The target was the small subunit of phosphomevalonate dehydratase. Its binding site was a largely nonpolar patch of helical surface, bordered by a strand and by loops bearing polar and basic side chains.

Target sequence: MIIFNHLCGVILLITGRSISRGRGTGKLLVSPEPISFLSGVDPETGIVVEKGHPLEGTSVAGTVLVFPYGKGSTVGSYVIYALSRNGHAPAAIVNTEAEPIIATGAIIGNIPMIDRPKIPLDRLMTGTQAIVDGDAGTLEYDGTPV

The starting design, a 65-residue minibinder: QEKGEKGEGKENFKELIEIIKDYDKEFSEEAKILIEEMENASEEEPIEIFKKLVEVFERYLKRRQ

Structure prediction before any mutation:
Amino acid sequence: MIIFNHLCGVILLITGRSISRGRGTGKLLVSPEPISFLSGVDPETGIVVEKGHPLEGTSVAGTVLVFPYGKGSTVGSYVIYALSRNGHAPAAIVNTEAEPIIATGAIIGNIPMIDRPKIPLDRLMTGTQAIVDGDAGTLEYDGTPV
Amino acid sequence: QEKGEKGEGKENFKELIEIIKDYDKEFSEEAKILIEEMENASEEEPIEIFKKLVEVFERYLKRRQ
């Protein structure tokens, strides 16, 4: 992990594994629970609609979306692809462990993705600006206090 | 102009075929079979094609373990 101080800020570089190429920037949106894309996310808006889900009512669009893994039908990859076509996909995806459904959706939707970040997910804070580099397999995380 | 009724499936498959080729440069046997299926598929089979995509990329991920 490389730390670079910049004007009272702290940039943390977290290593993981490259899953889907590209570079995505956005605010972290962190879920401790898995996400079902087929029935749990509206493909037209990116809003999480699964009742009782920690992210219920929140849009994934443009975020660096962090969750442990996907759940539900293999058709969830199609929903992720549709989100990309509709302009409401995450800017990037970070998983604890990539499973084929999410990885496929990210790849065919051109959504940068990594897994196995060398940090526990509960140490990542929703709302913090982050950059995923799907080619290098890294997550840059702005630790600057707000 | 890109929005088609039954033809949309084939246009979408052309893009997906290029993505498969970019990620699986060795053209695993499963990827080759899927590409041939997508080139010959009717526009009414997107669910089955996406299931097979998941299988192709599952094998890709396993090769990277």

All structures and binding outcomes described here were computational predictions, not measurements.

On the target, Pro100, Ala103, Thr104, Ile107 and Ile108 formed the middle of the site, with Val75, Tyr78 and Tyr81 on one side and Arg17 to Arg21 on the other. The starting binder laid its third helix across this surface through Ile47, Phe50, Val54, Phe57 and Leu61. Each candidate was made from the running best and compared with it, and only a superior candidate passed its replacements on.

The first candidate carried Glu58→Ala + Gln65→Ala. Binder Glu58 had rested against target Pro100, and the terminal Gln65 had hydrogen-bonded to target Arg116. By the score, the candidate was about level with the start. Ala58 still met Pro100, whereas Ala65 only grazed target Arg17 and Arg116, suggesting that the terminal hydrogen bond contributed little.

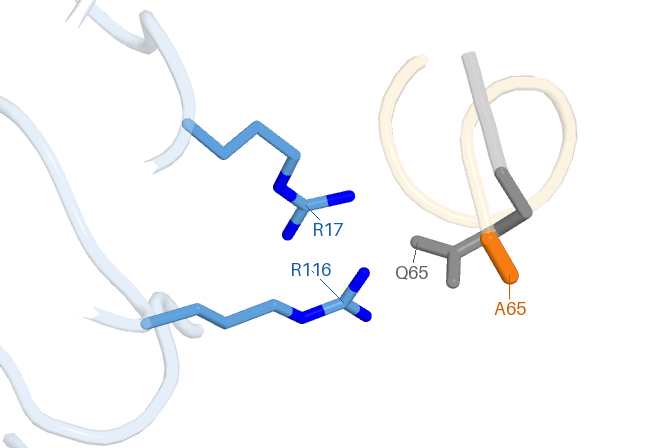
Gln65→Ala beside target Arg17 and Arg116, with the old side chain in gray, the new one in orange and target residues in blue. Dashes in these pictures mark polar contacts in a single prediction; the description keeps to bonds found in a majority of the models.

Ile19→Leu + Asp22→Gln altered the binder's first helix, where Ile19 had lightly touched target Ile107 and Ile108, and Asp22 had just reached target Arg21. The result was inferior by the score. Leu19 lay against target Ile108 and Asn110, Gln22 made a backbone hydrogen bond to Arg21, and binder Leu61 reached target Ala98. These added contacts did not explain the decline, although removing a negative charge near Arg21 may have contributed.

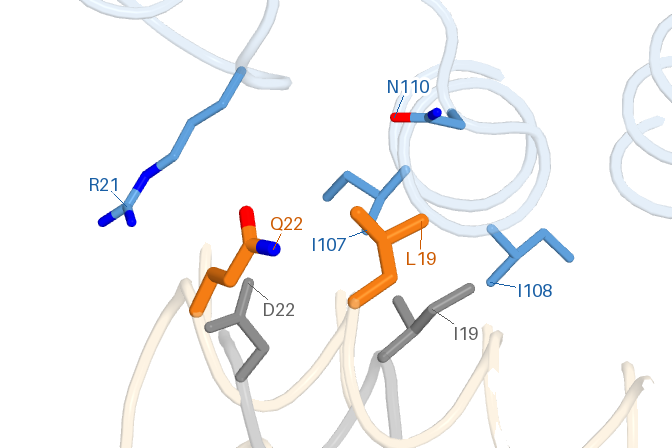
Ile19→Leu + Asp22→Gln with target Arg21, Ile107, Ile108 and Asn110.

In the third helix, Phe57→Tyr + Leu61→Thr changed a ring that had covered target Thr104 and Ile107 and a leucine that had met target Pro100. This candidate was far inferior by the score, and it could not be placed reliably on the target. Both replacements brought hydroxyl groups to a mostly nonpolar surface, where burial without a partner was probably costly, but their effects could not be separated.

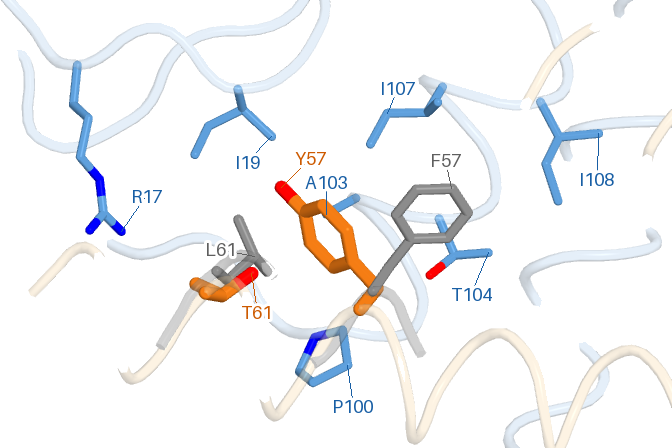
Phe57→Tyr + Leu61→Thr with target residues including Pro100, Ala103, Thr104 and Ile107.

Leu16→Val + Phe57→Val shortened two hydrophobic side chains. Leu16, in the first helix, had contacted target Tyr81 and Ile108, while Phe57 had lain over target Thr104 and Ile107. The pair proved far superior by the score and became the running best. Val16 retained Ile108, and Val57 sat against target Ala103 and Thr104. Binder Phe13, Phe27 and Leu53 also gained contacts with target Tyr81, Ile107 and Ile108, respectively. Smaller side chains may have let the binder settle more closely, though neither replacement could be credited alone.

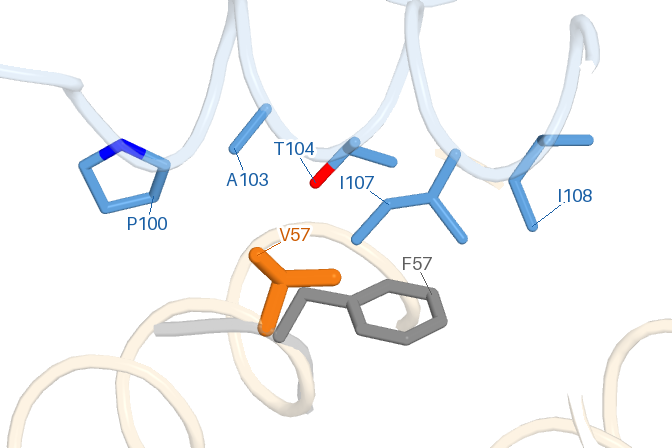
Phe57→Val with target Pro100, Ala103, Thr104, Ile107 and Ile108.

The next candidate, Phe50→Arg + Val57→Asp, placed two charges in the third helix. Phe50 had been nestled among target Ser77, Tyr78 and Ile108, and Val57 against target Ala103 and Thr104. By the score it was far inferior, and no dependable bound arrangement emerged. The likely cause was the cost of stripping water from charged groups at the hydrophobic centre of the interface.

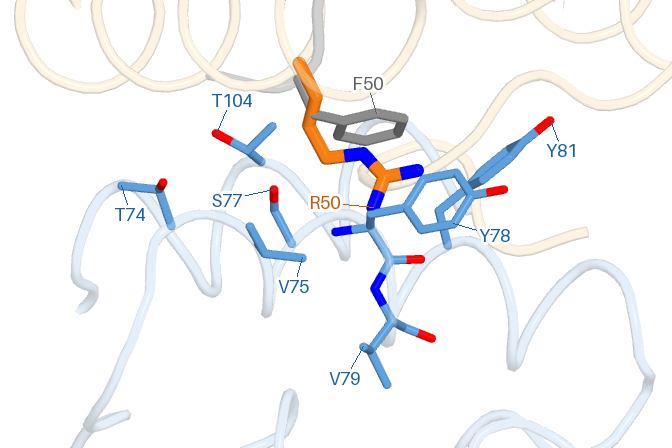
Phe50→Arg, with the variant laid onto the earlier design's pose, near target residues including Ser77, Tyr78, Tyr81 and Thr104.

Phe27→Asn + Lys51→Ile involved a second-helix ring that had leaned on target Ile107 and a third-helix lysine that had brushed target Thr74. The outcome was far inferior by the score. Asn27 made no lasting target contact, while Ile51 engaged Thr74. Binder Ile19 shifted from target Asn110 to Ile107, and binder Arg64 met target Arg17. Losing the ring may have disturbed packing within the binder as well as at the interface, although Ile51 could have shared the responsibility.

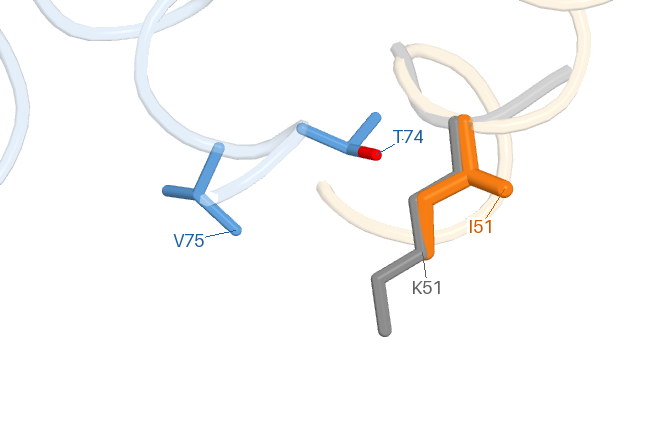
Lys51→Ile beside target Thr74 and Val75.

Ile19→His + Tyr23→Asp followed. Binder Ile19 had rested on target Asn110, and the loop residue Tyr23 had contacted target Arg21 and Ile107 while hydrogen-bonding to the Arg21 backbone. The score was essentially unchanged. His19 only skimmed Arg21 and Asn110, Asp23 had no stable partner, and the contacts of binder Phe27 with target Ile107 and binder Val57 with target Ala103 disappeared. However, binder Lys21 now hydrogen-bonded to target Ser18 and lay against target Ile19 and Arg21, which may have offset these losses.

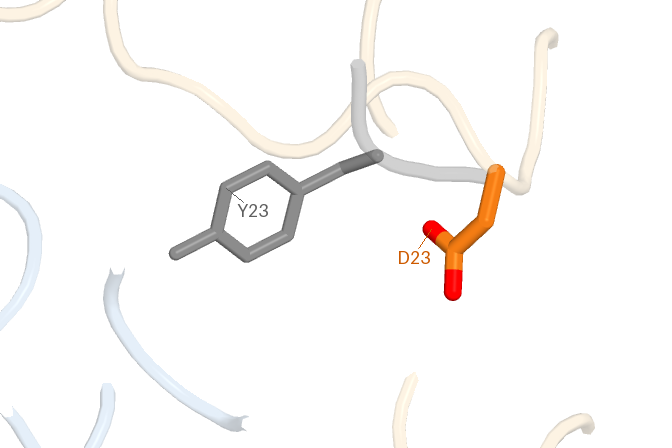
Tyr23→Asp, with the old binder laid onto the new pose and no target residue close enough to be drawn.

The single replacement Ile19→Lys changed the same binder isoleucine that lay against target Asn110. It was superior by the score and was carried forward. Lys19 hydrogen-bonded to Asn110 and made a backbone hydrogen bond to target Arg21. Binder Glu15 also bonded to Asn110, binder Val16 packed against it, and binder Asn12 bonded to the backbone of target Ile108. A flexible side chain with a donor at its tip apparently suited this polar rim better than a purely hydrophobic one.

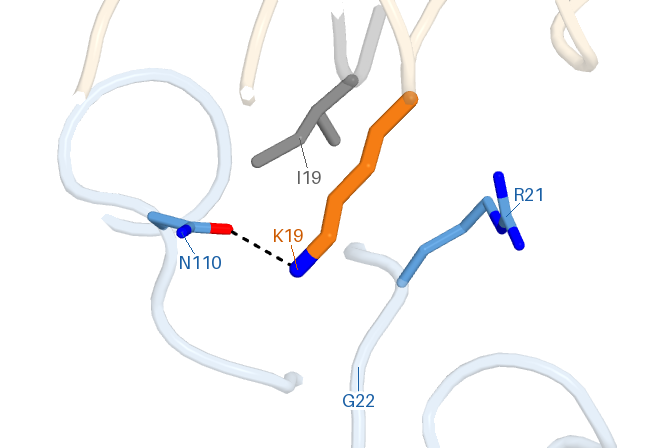
Ile19→Lys with target Arg21, Gly22 and Asn110.

Ile47→Met + Arg64→Thr affected opposite ends of the third helix. Ile47 had touched target Val75 and Tyr78. Arg64 had lain along target Arg17, despite their like charges, and had hydrogen-bonded to the backbone of target Ser18. The score placed this candidate as inferior. Met47 kept only Val75, Thr64 scarcely reached Arg17, and binder Lys19 exchanged its backbone bond to target Arg21 for simple packing. Weaker anchoring at either end could have accounted for the decline.

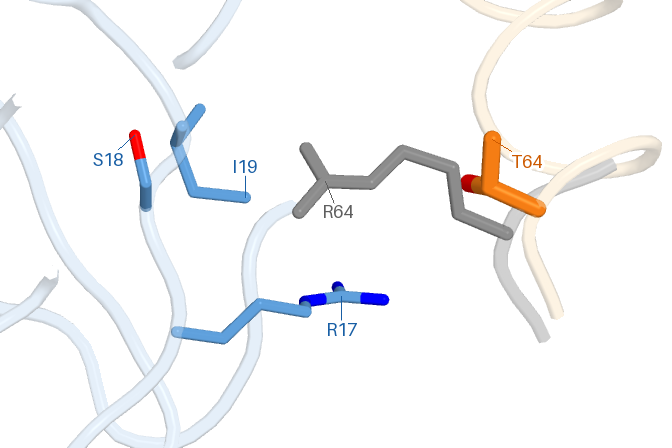
Arg64→Thr beside target Arg17, Ser18 and Ile19.

Glu58→Ala was then tried alone, at the third-helix position adjoining target Pro100. The candidate was comparable to the running best by the score. Alanine preserved the contact, which implied that it depended on atoms near the backbone rather than on the carboxylate.

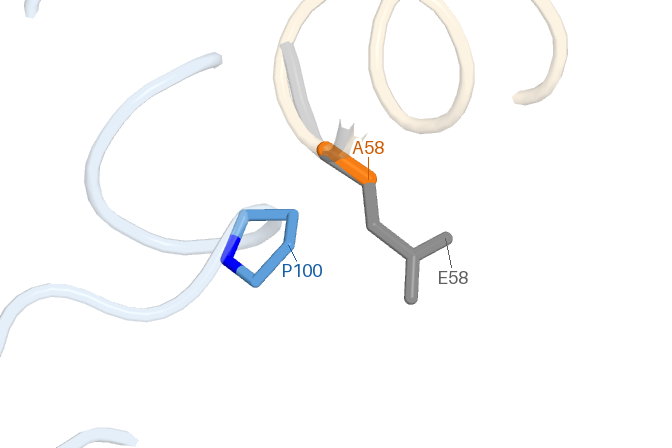
Glu58→Ala beside target Pro100.

Gln65→Asp changed the binder's last residue, which by then made only glancing contact with target Glu97 and Arg116. No appreciable change in the score followed. Asp65 formed salt bridges with target Arg17 and Arg116 but also approached the like-charged Glu97, and binder Asn12 lost its bond to target Ile108. Repulsion and exposure to water may have cancelled the benefit of the new ion pairs.

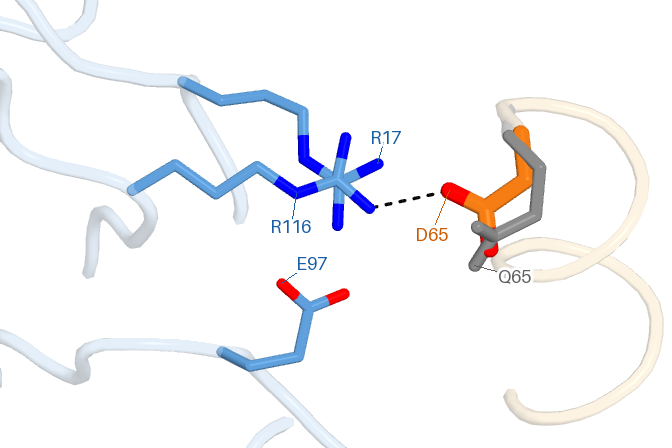
Gln65→Asp with target Arg17, Glu97 and Arg116.

Lys14→Glu reversed a charge in the first helix, at a position with no persistent target contact. By the score, the two designs were roughly equivalent. Glu14 likewise stayed clear of the target. The bond from binder Asn12 to target Ile108 again vanished without evident cost, suggesting that it was dispensable.

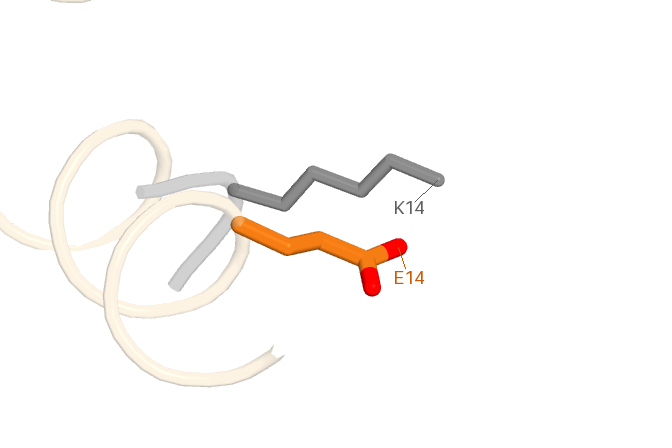
Lys14→Glu, with no target residue near enough to be drawn.

In Val16→Ile + Arg64→Tyr, the original valine had contacted target Ile107, Ile108 and Asn110, and the arginine had engaged target Arg17 and the Ser18 backbone. This combination was far inferior by the score. Ile16 touched only Ile108, and Tyr64 hardly met Arg17. Hydrogen bonds from binder Asn12, Glu15 and Lys19 to target Ile108, Asn110 and Arg21, respectively, were also lost. Extra bulk at position 16 may have displaced the first helix, while tyrosine, like threonine before it, failed to reproduce the arginine's bond to the strand.

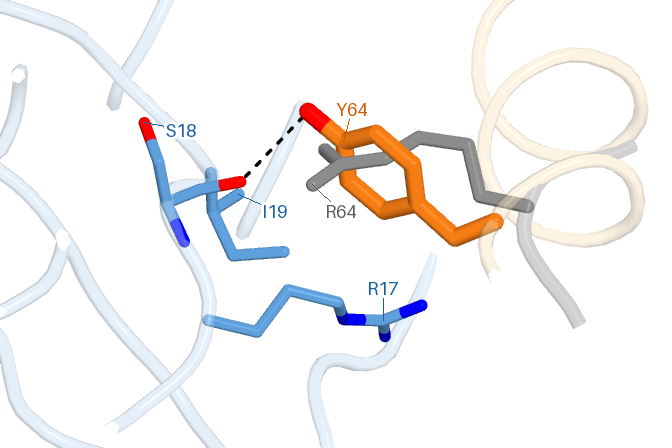
Arg64→Tyr beside target Arg17, Ser18 and Ile19.

Glu2→Leu + Gly7→Ala modified the binder's N-terminal loop, where neither residue had held a steady contact with the target. The candidate was on a par with the running best by the score. Neither new side chain engaged the target. Elsewhere, binder Phe50 gained target Thr104 and binder Asn12 lost its bond to target Ile108, with little apparent net effect.

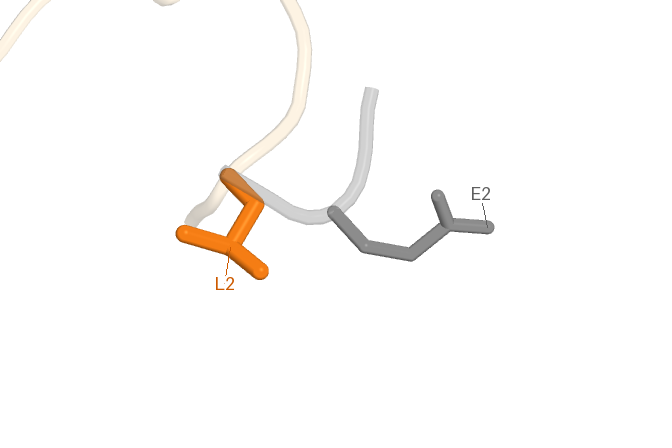
Glu2→Leu, with the old binder laid onto the new pose and no target residue within drawing range.

Glu2→Leu + Pro46→Ile paired the same replacement of a noncontacting residue with one early in the third helix, where Pro46 had met target Tyr78. Superior by the score, this candidate became the running best with both replacements. Leu2 remained unengaged and Ile46 kept the Tyr78 contact. Binder Glu43 gained a hydrogen bond to Tyr78 and a salt bridge with target Arg85, and binder Phe50 reached target Thr104. Because Leu2 had also appeared in a neutral candidate, Ile46 was the likelier contributor, perhaps because removing proline adjusted the start of the helix and repositioned Glu43.

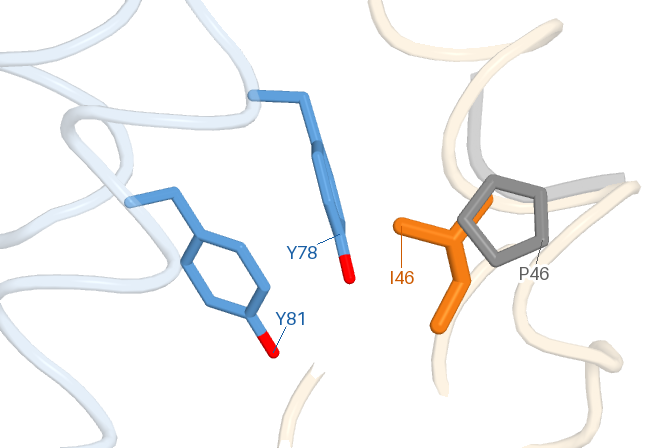
Pro46→Ile with target Tyr78 and Tyr81.

Glu5→Thr + Phe50→Tyr came next. Glu5, in the N-terminal loop, had grazed target Arg85 and Asn86, whereas Phe50 had been surrounded by target Ser77, Tyr78, Tyr81, Thor104 and Ile108. The pair was inferior by the score. Tyr50 kept the same neighbours, but Thr5 had no consistent contact, and the salt bridge from binder Glu43 to Arg85 was lost. A buried hydroxyl or a less acidic environment around Arg85 could each have been responsible.

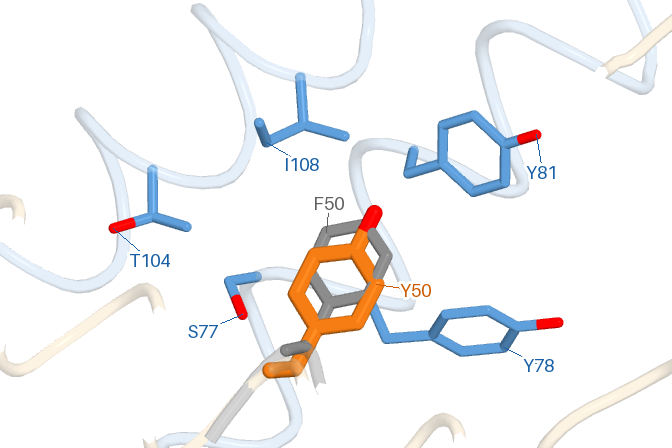
Phe50→Tyr among target Ser77, Tyr78, Tyr81, Thr104 and Ile108.

Asn12→Glu + Glu58→Ala changed a loop residue that had no stable target contact in the running best, together with the glutamate beside target Pro100. The score remained about the same. Glu12 hydrogen-bonded to target Tyr81, Ala58 retained Pro100, and binder Leu61 reached target Ala98. These additions were perhaps too peripheral to matter.

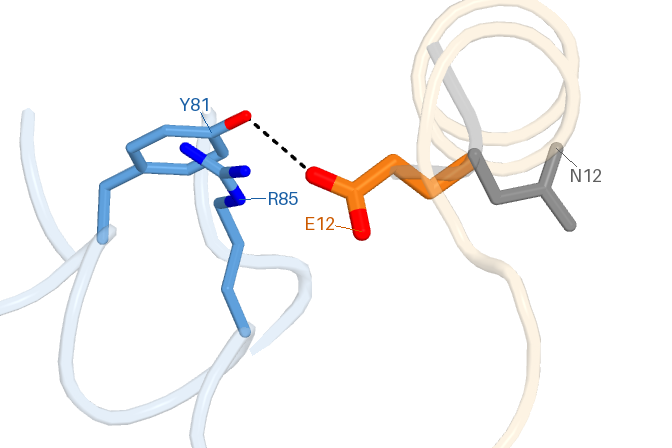
Asn12→Glu with target Tyr81 and Arg85.

Lys3→Tyr + Leu61→Glu replaced a loop lysine with no regular target partner and a third-helix leucine that had rested on target Glu99 and Pro100. By the score this candidate was far inferior, and its position on the target was uncertain. Glu61 was the more plausible cause, since it would have traded nonpolar packing for a negative charge beside Glu99, but it was not tested alone.

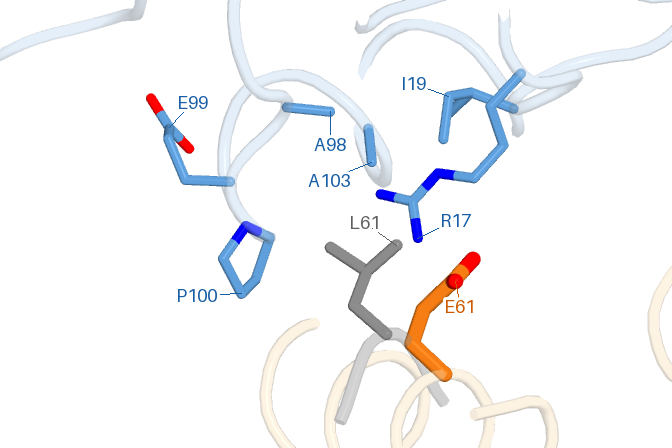
Leu61→Glu with target residues including Ala98, Glu99, Pro100 and Ala103.

The best design overall carried Glu2→Leu + Leu16→Val + Ile19→Lys + Pro46→Ile + Phe57→Val. It was far superior to the start by the score, and its interface was predicted with confidence.

Final sequence: QLKGEKGEGKENFKEVIEKIKDYDKEFSEEAKILIEEMENASEEEIIEIFKKLVEVVERYLKRRQ

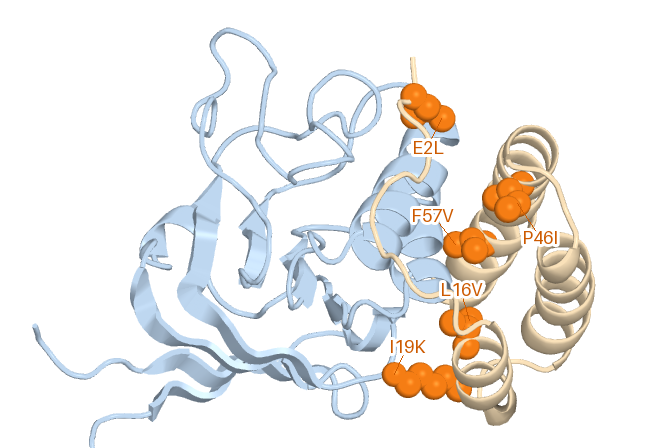
The whole final complex, with the target in pale blue, the binder in pale orange and side chains that differ from the start as orange spheres.

Taken together, the predictions favored a binder with a nonpolar helical face over the middle of the site. Binder Phe50 lay between target Tyr78, Tyr81 and Ile108, flanked by binder Ile46 and Ile47 on one side and Leu53, Val54, Val57 and Leu61 on the other. Small hydrophobic side chains were preferred at binder positions 16 and 57, at least as a pair, while binder Phe13 and Phe27 added aromatic packing. At the rim, the predictions favored hydrogen-bonding partners: binder Lys19 and Glu15 for target Asn110, binder Glu43 for target Tyr78 and Arg85, and probably binder Arg64 for the backbone of target Ser18.

The changes to avoid, all inferred from paired replacements, were charges or hydroxyl groups at binder positions 50, 57 and 61, loss of the ring at 27, added bulk at 16 and removal of the arginine at 64. Binder positions 12, 14, 58 and 65 tolerated the replacements tried, and extra polar contacts at 12 and 65 did not improve predicted binding.